The target is a 2Fe-2S ferredoxin-type domain-containing protein.

Target sequence: MVTVYFIRANNEKVRVEVSEGTTLMQAAKEANIREIPADCGGSCACATCHIYLSNAWTHILPIKQNSLEQSLLEYERGYKEGVSRLSCQIQLTKDLNNLTVRLRDNELL

Starting minibinder sequence: SRLIRKVKIDIRRFKRAAKTSKHSRKIKKFIRLLELLVRRAEKAPPRVMRAMIRSMVRYMRLFRREHRLKIRFALD

Backbone model:
Amino acid sequence: MVTVYFIRANNEKVRVEVSEGTTLMQAAKEANIREIPADCGGSCACATCHIYLSNAWTHILPIKQNSLEQSLLEYERGYKEGVSRLSCQIQLTKDLNNLTVRLRDNELL
Amino acid sequence: SRLIRKVKIDIRRFKRAAKTSKHSRKIKKFIRLLELLVRRAEKAPPRVMRAMIRSMVRYMRLFRREHRLKIRFALD
């Protein structure tokens, strides 16, 4: 099992436990996190699964430079260089236990 | 699909804008992204395709505004 934390804009912390191999987006869907509607099912073709890595995790999960993910995020509202990731592109392994991410402000949704 | 055809029209409009814009390099980079997304949308199930097109329209509107382009979109 892998534990992850989603922090809402109001600082509410949502704890979720999921199996290894689950994506961060899937974990959010299991927890009914409305900030991640995941309209395209994680196909890396839309940016509705956009999250912000907490500072402790930015060097562990860097975005791949010149990737499709980076290109999509750069055109998205609320893009923060260095911390924005698509949660569908993060597969949860035991090394990522206690992964903590911030959700986008509702105004940006 | 009809939505895909309209996106392709808008891509051609971006190509024309690139010929005369001071942002030509940025527009060409954006066109490459749109063309990749169209190819993926053409192969996607209808629900996913529609979500991808909505995202492409959002990106086109933001890009037009950011670079002050005078393009009327077929999807508008």

All structures and binding effects described here came from computational prediction, not laboratory measurement.

The first candidate carried R58Q, and its predicted hold on the target was looser than that of the starting design, the initial reference. Arg58, in the binder's third helix, had formed a salt bridge with the target's Glu76. Neutral glutamine cannot supply that charge pairing, which may explain why no reliable binding pose emerged.

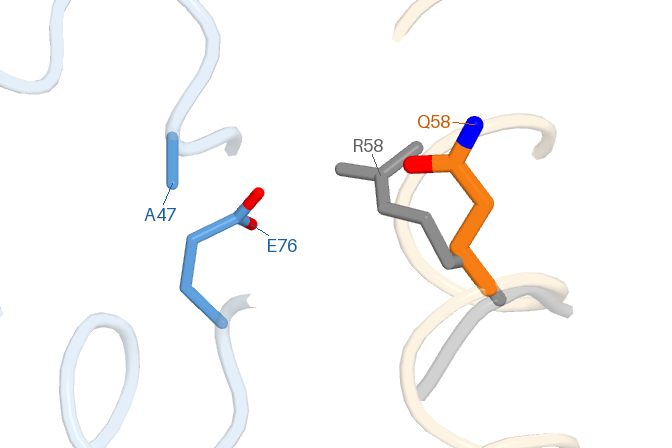
R58Q beside the target's Ala47 and Glu76, with the old side chain in gray, the new one in orange and target residues in blue. Only one of the repeated predictions is pictured each time, with dashes for its possible hydrogen bonds; the text counts only contacts that most of the models share.

With R58I installed instead, the design was predicted to be an inferior binder. Isoleucine offered the target's Glu76 neither charge nor a side-chain hydrogen bond, and the placement was again uncertain. Both results suggested that the positive charge mattered here.

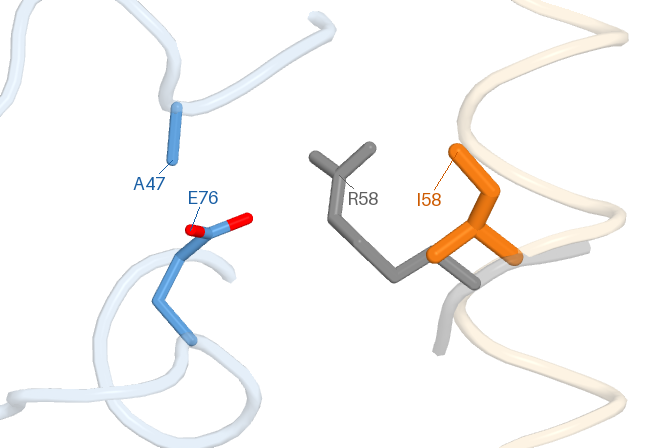
R58I with the target's Ala47 and Glu76.

F30Y was predicted to leave the design a poorer binder than the reference. Phe30, in the binder's second helix, had rested against the target's Tyr75. Tyrosine adds only a hydroxyl, yet the complex could not be modelled with confidence, perhaps because a polar group sat badly in this contact.

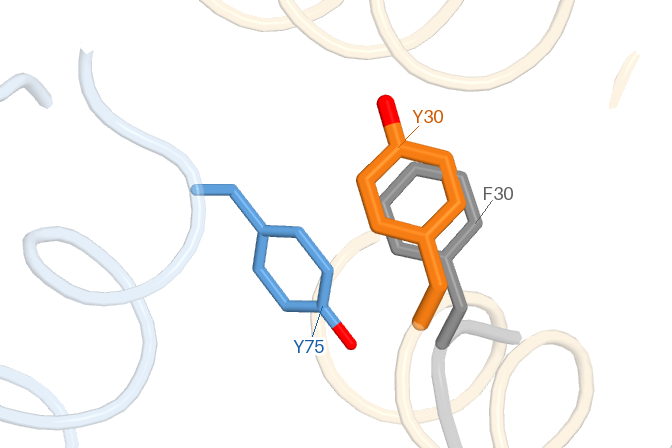
F30Y with the target's Tyr75.

Judged against the reference, the L36V candidate's computed hold was neither firmer nor looser. The smaller valine still touched the target's Leu68 from the second helix. Elsewhere, the binder's Leu37 reached the target's Ala45, and its Tyr59 hydrogen-bonded to the target's Ala47 backbone, without net benefit. The edit was not kept.

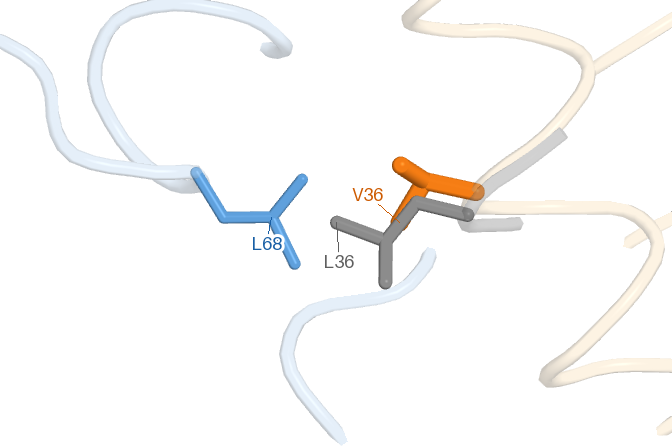
L36V with the target's Leu68.

Y59R gave an equivalent binder in the prediction. Tyr59, in the third helix, had lain against the target's Leu72, Tyr75 and Glu76. Arginine still packed against Leu72 and Tyr75, hydrogen-bonded to the Leu72 backbone and formed a salt bridge with Glu76. The binder's Leu37 gained contact with the target's Ala45, while its Arg40 left Leu68. Gains and losses may have cancelled, and the reference stood.

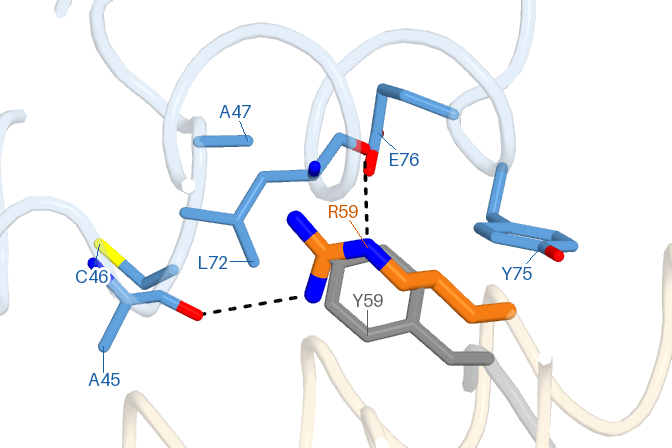
Y59R among the target's Ala45, Cys46, Ala47, Leu72, Tyr75 and Glu76.

F30I left predicted binding essentially unchanged. Like phenylalanine, isoleucine leaned on the target's Tyr75, and its backbone added a hydrogen bond to that residue. An aromatic ring thus seemed dispensable here, though the edit was not adopted.

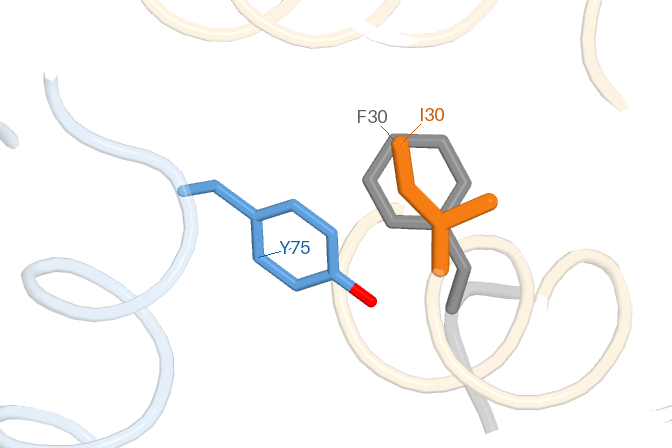
F30I with the target's Tyr75.

The R40N candidate's modelled grip was looser than the reference's. Arg40, in the second helix, had packed against the target's Leu68, presumably through its long hydrocarbon stem. Asparagine probably lacked that reach, and no dependable pose was found.

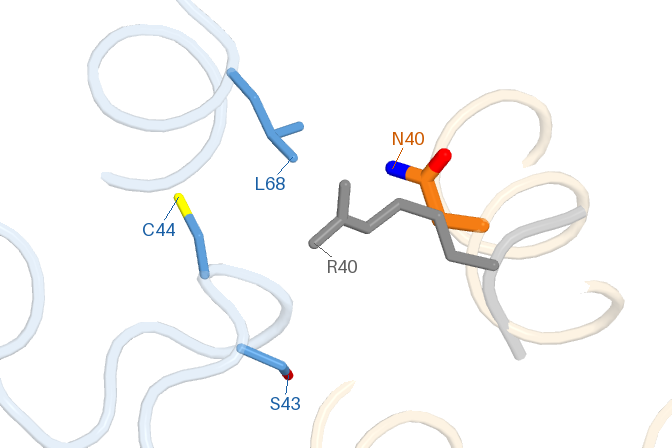
R40N near the target's Ser43, Cys44 and Leu68.

With F30V installed, the design was expected to be an inferior binder. The packing of Phe30 against the target's Tyr75 gave way to an uncertain arrangement. Valine is one carbon smaller than the tolerated isoleucine, suggesting a minimum size for this contact.

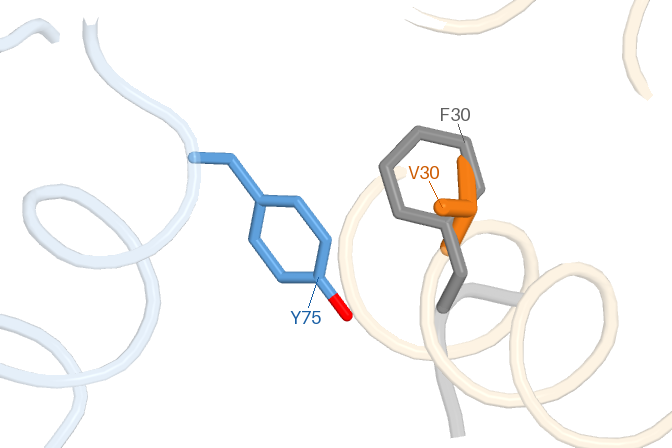
F30V with the target's Tyr75.

S55L was predicted to make the binder neither better nor poorer. Ser55, in the third helix, had touched the target's Cys46, and leucine did likewise, while the binder's Tyr59 gained a hydrogen bond to the target's Leu72 backbone. Extra nonpolar bulk apparently fitted without helping, so serine stayed.

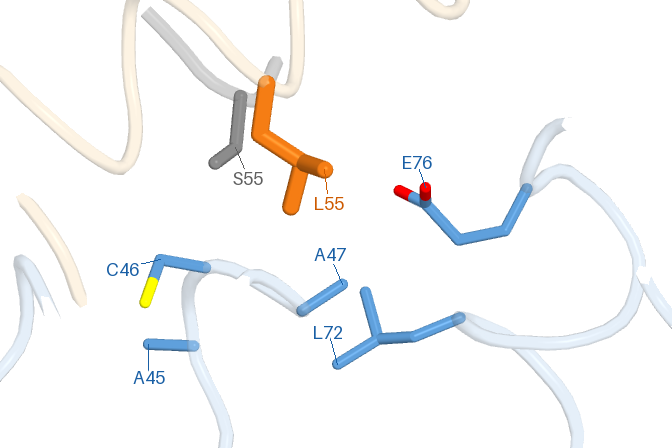
S55L with the target's Ala45, Cys46, Ala47, Leu72 and Glu76.

Against the reference, R40A loosened the predicted hold. Alanine removed most of the side chain that had met the target's Leu68, and the binder's position became uncertain. As with asparagine, lost length or lost charge could have been responsible.

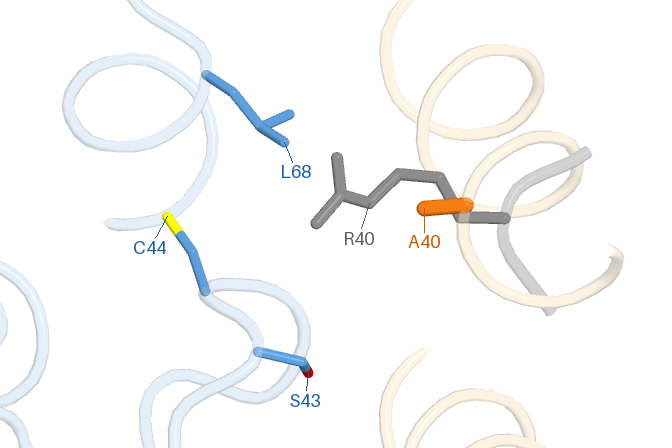
R40A near the target's Ser43, Cys44 and Leu68.

F30T yielded an inferior binder in the model. Threonine is both small and polar, and no trustworthy pose replaced the one with Phe30 against the target's Tyr75. Together, the edits at this position pointed to a fairly large, wholly nonpolar side chain.

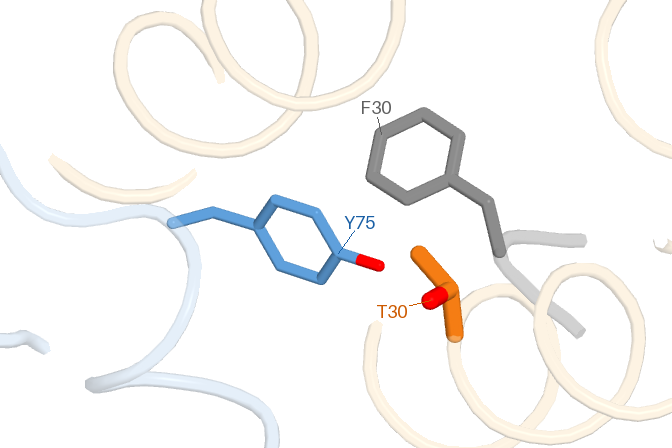
F30T with the target's Tyr75.

L33F was predicted to make the design a far better binder. Leu33, in the second helix, had contacted Ser71 and Tyr75 on a target helix. Phenylalanine kept both and also reached Leu72, while the binder's Tyr59 gained a hydrogen bond to the Leu72 backbone. The broad ring probably covered this largely nonpolar surface more completely. This candidate became the reference.

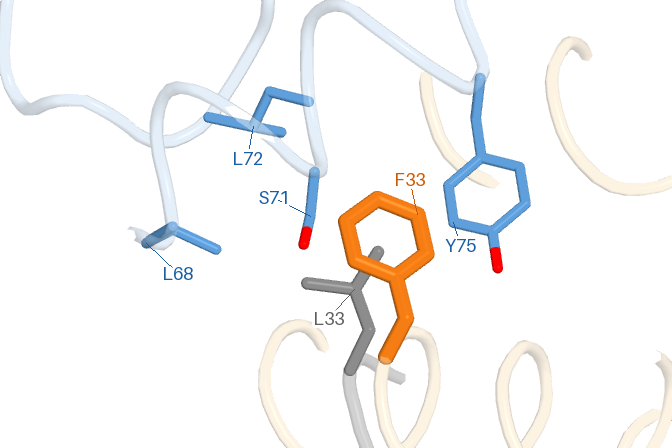
L33F against the target's Leu68, Ser71, Leu72 and Tyr75.

Judged against that new reference, the S55D candidate's predicted hold was far looser. Serine had sat against the target's Cys46, but aspartate left no credible pose. Since leucine had been tolerated earlier, charge was a likelier cause than size: a carboxylate would be costly to bury against this loop, on a face already bearing acidic residues.

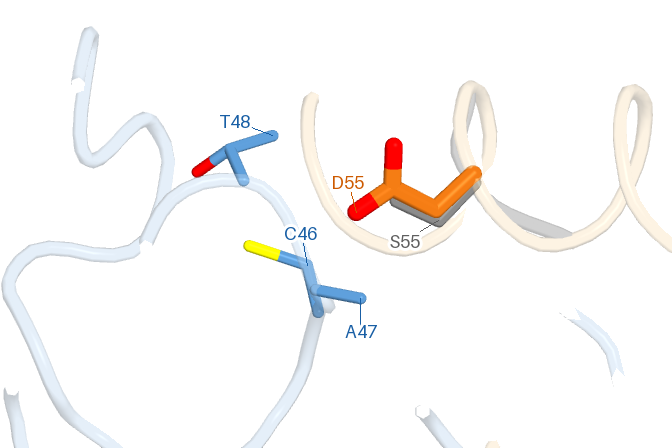
The S55D variant laid onto the earlier design's pose, with the target's Cys46, Ala47 and Thr48.

With L62F installed, the design was predicted to be a superior binder. Leu62, in the third helix, had touched the target's Arg77, and phenylalanine extended that contact to Glu76. A flat ring can lie along the hydrocarbon portions of such charged side chains, which plausibly explained the gain. The edit joined L33F in the reference.

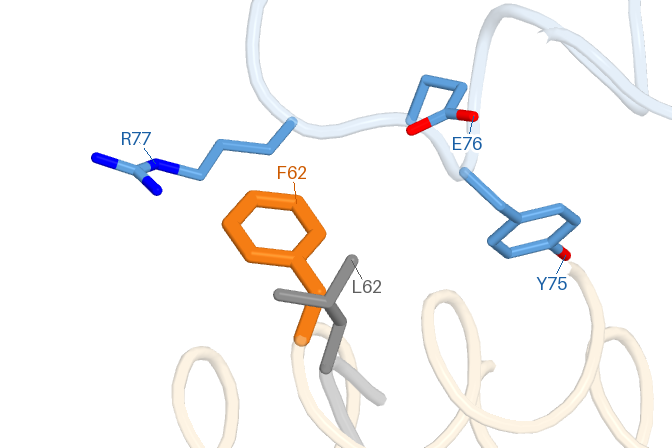
L62F with the target's Tyr75, Glu76 and Arg77.

Y59K made the reference a better binder in the prediction. Lysine gave up tyrosine's hydrogen bond to the target's Leu72 backbone, but kept the packing against Leu72, Tyr75 and Glu76 and added a salt bridge with Glu76. The binder's Lys29 also paired with the target's Glu74, and its Ser55 and Arg58 hydrogen-bonded to the target's Cys46 backbone, while its Arg40 lost a bond to the Cys44 backbone.

Arginine here had also paired with Glu76 without a predicted gain, so the benefit may have come from the wider adjustment. That earlier candidate lacked both new phenylalanines, however, making the comparison indirect. Y59K was carried forward.

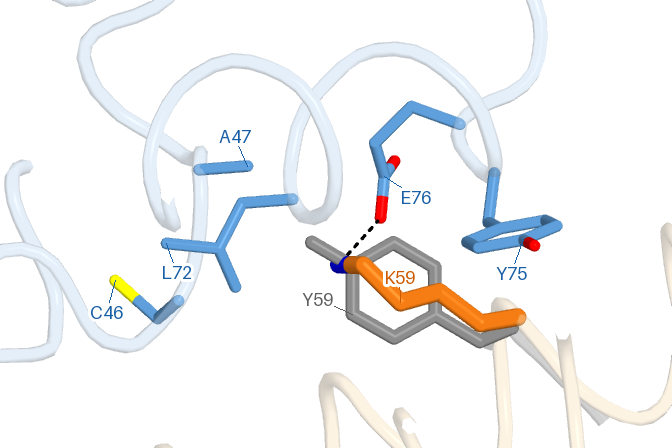
Y59K among the target's Cys46, Ala47, Leu72, Tyr75 and Glu76.

The K29R candidate's computed hold was about as firm as the reference's. Arginine preserved the salt bridge from the second helix to the target's Glu74 and added a hydrogen bond to Tyr75. Either positive side chain seemed sufficient, and lysine was retained.

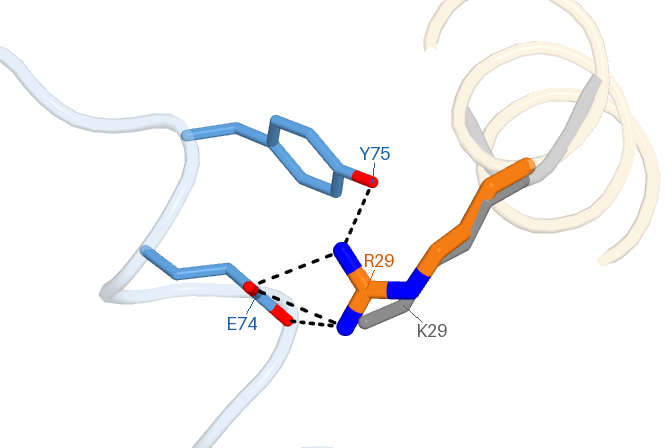
K29R with the target's Glu74 and Tyr75.

The best design overall combined L33F, L62F and Y59K. It had a confidently modelled interface and was predicted to bind far better than the starting design.

Final sequence: SRLIRKVKIDIRRFKRAAKTSKHSRKIKKFIRFLELLVRRAEKAPPRVMRAMIRSMVRKMRFFRREHRLKIRFALD

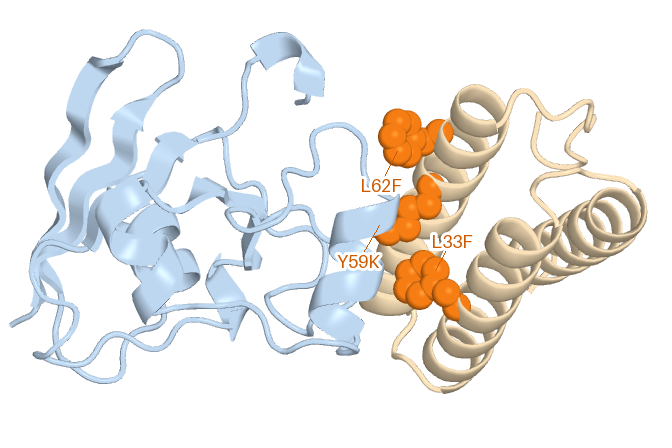
The final complex, with the target in pale blue, the binder in pale orange and side chains that differ from the start as orange spheres.

For this target, the predictions favored nonpolar cover over its helical residues Leu68, Leu72 and Tyr75 and the adjoining loop. On the binder, that meant phenylalanine at 33 and 62 and phenylalanine or isoleucine at 30, supported by Leu37 and Phe63. Around this patch they favored positive side chains: Arg58 and Lys59 for the target's Glu76, lysine or arginine at 29 for Glu74, and the long Arg40 beside Leu68. The binder's Ala51, Met52, Arg54 and Ser55 met the target's loop from Asp39 to Cys46, with Arg54 pairing with Asp39, although only position 55 among them was varied.

The predictions disfavored small or hydroxyl-bearing residues at binder position 30, short neutral ones at 40, loss of the charge at 58 and, most strongly, aspartate at 55.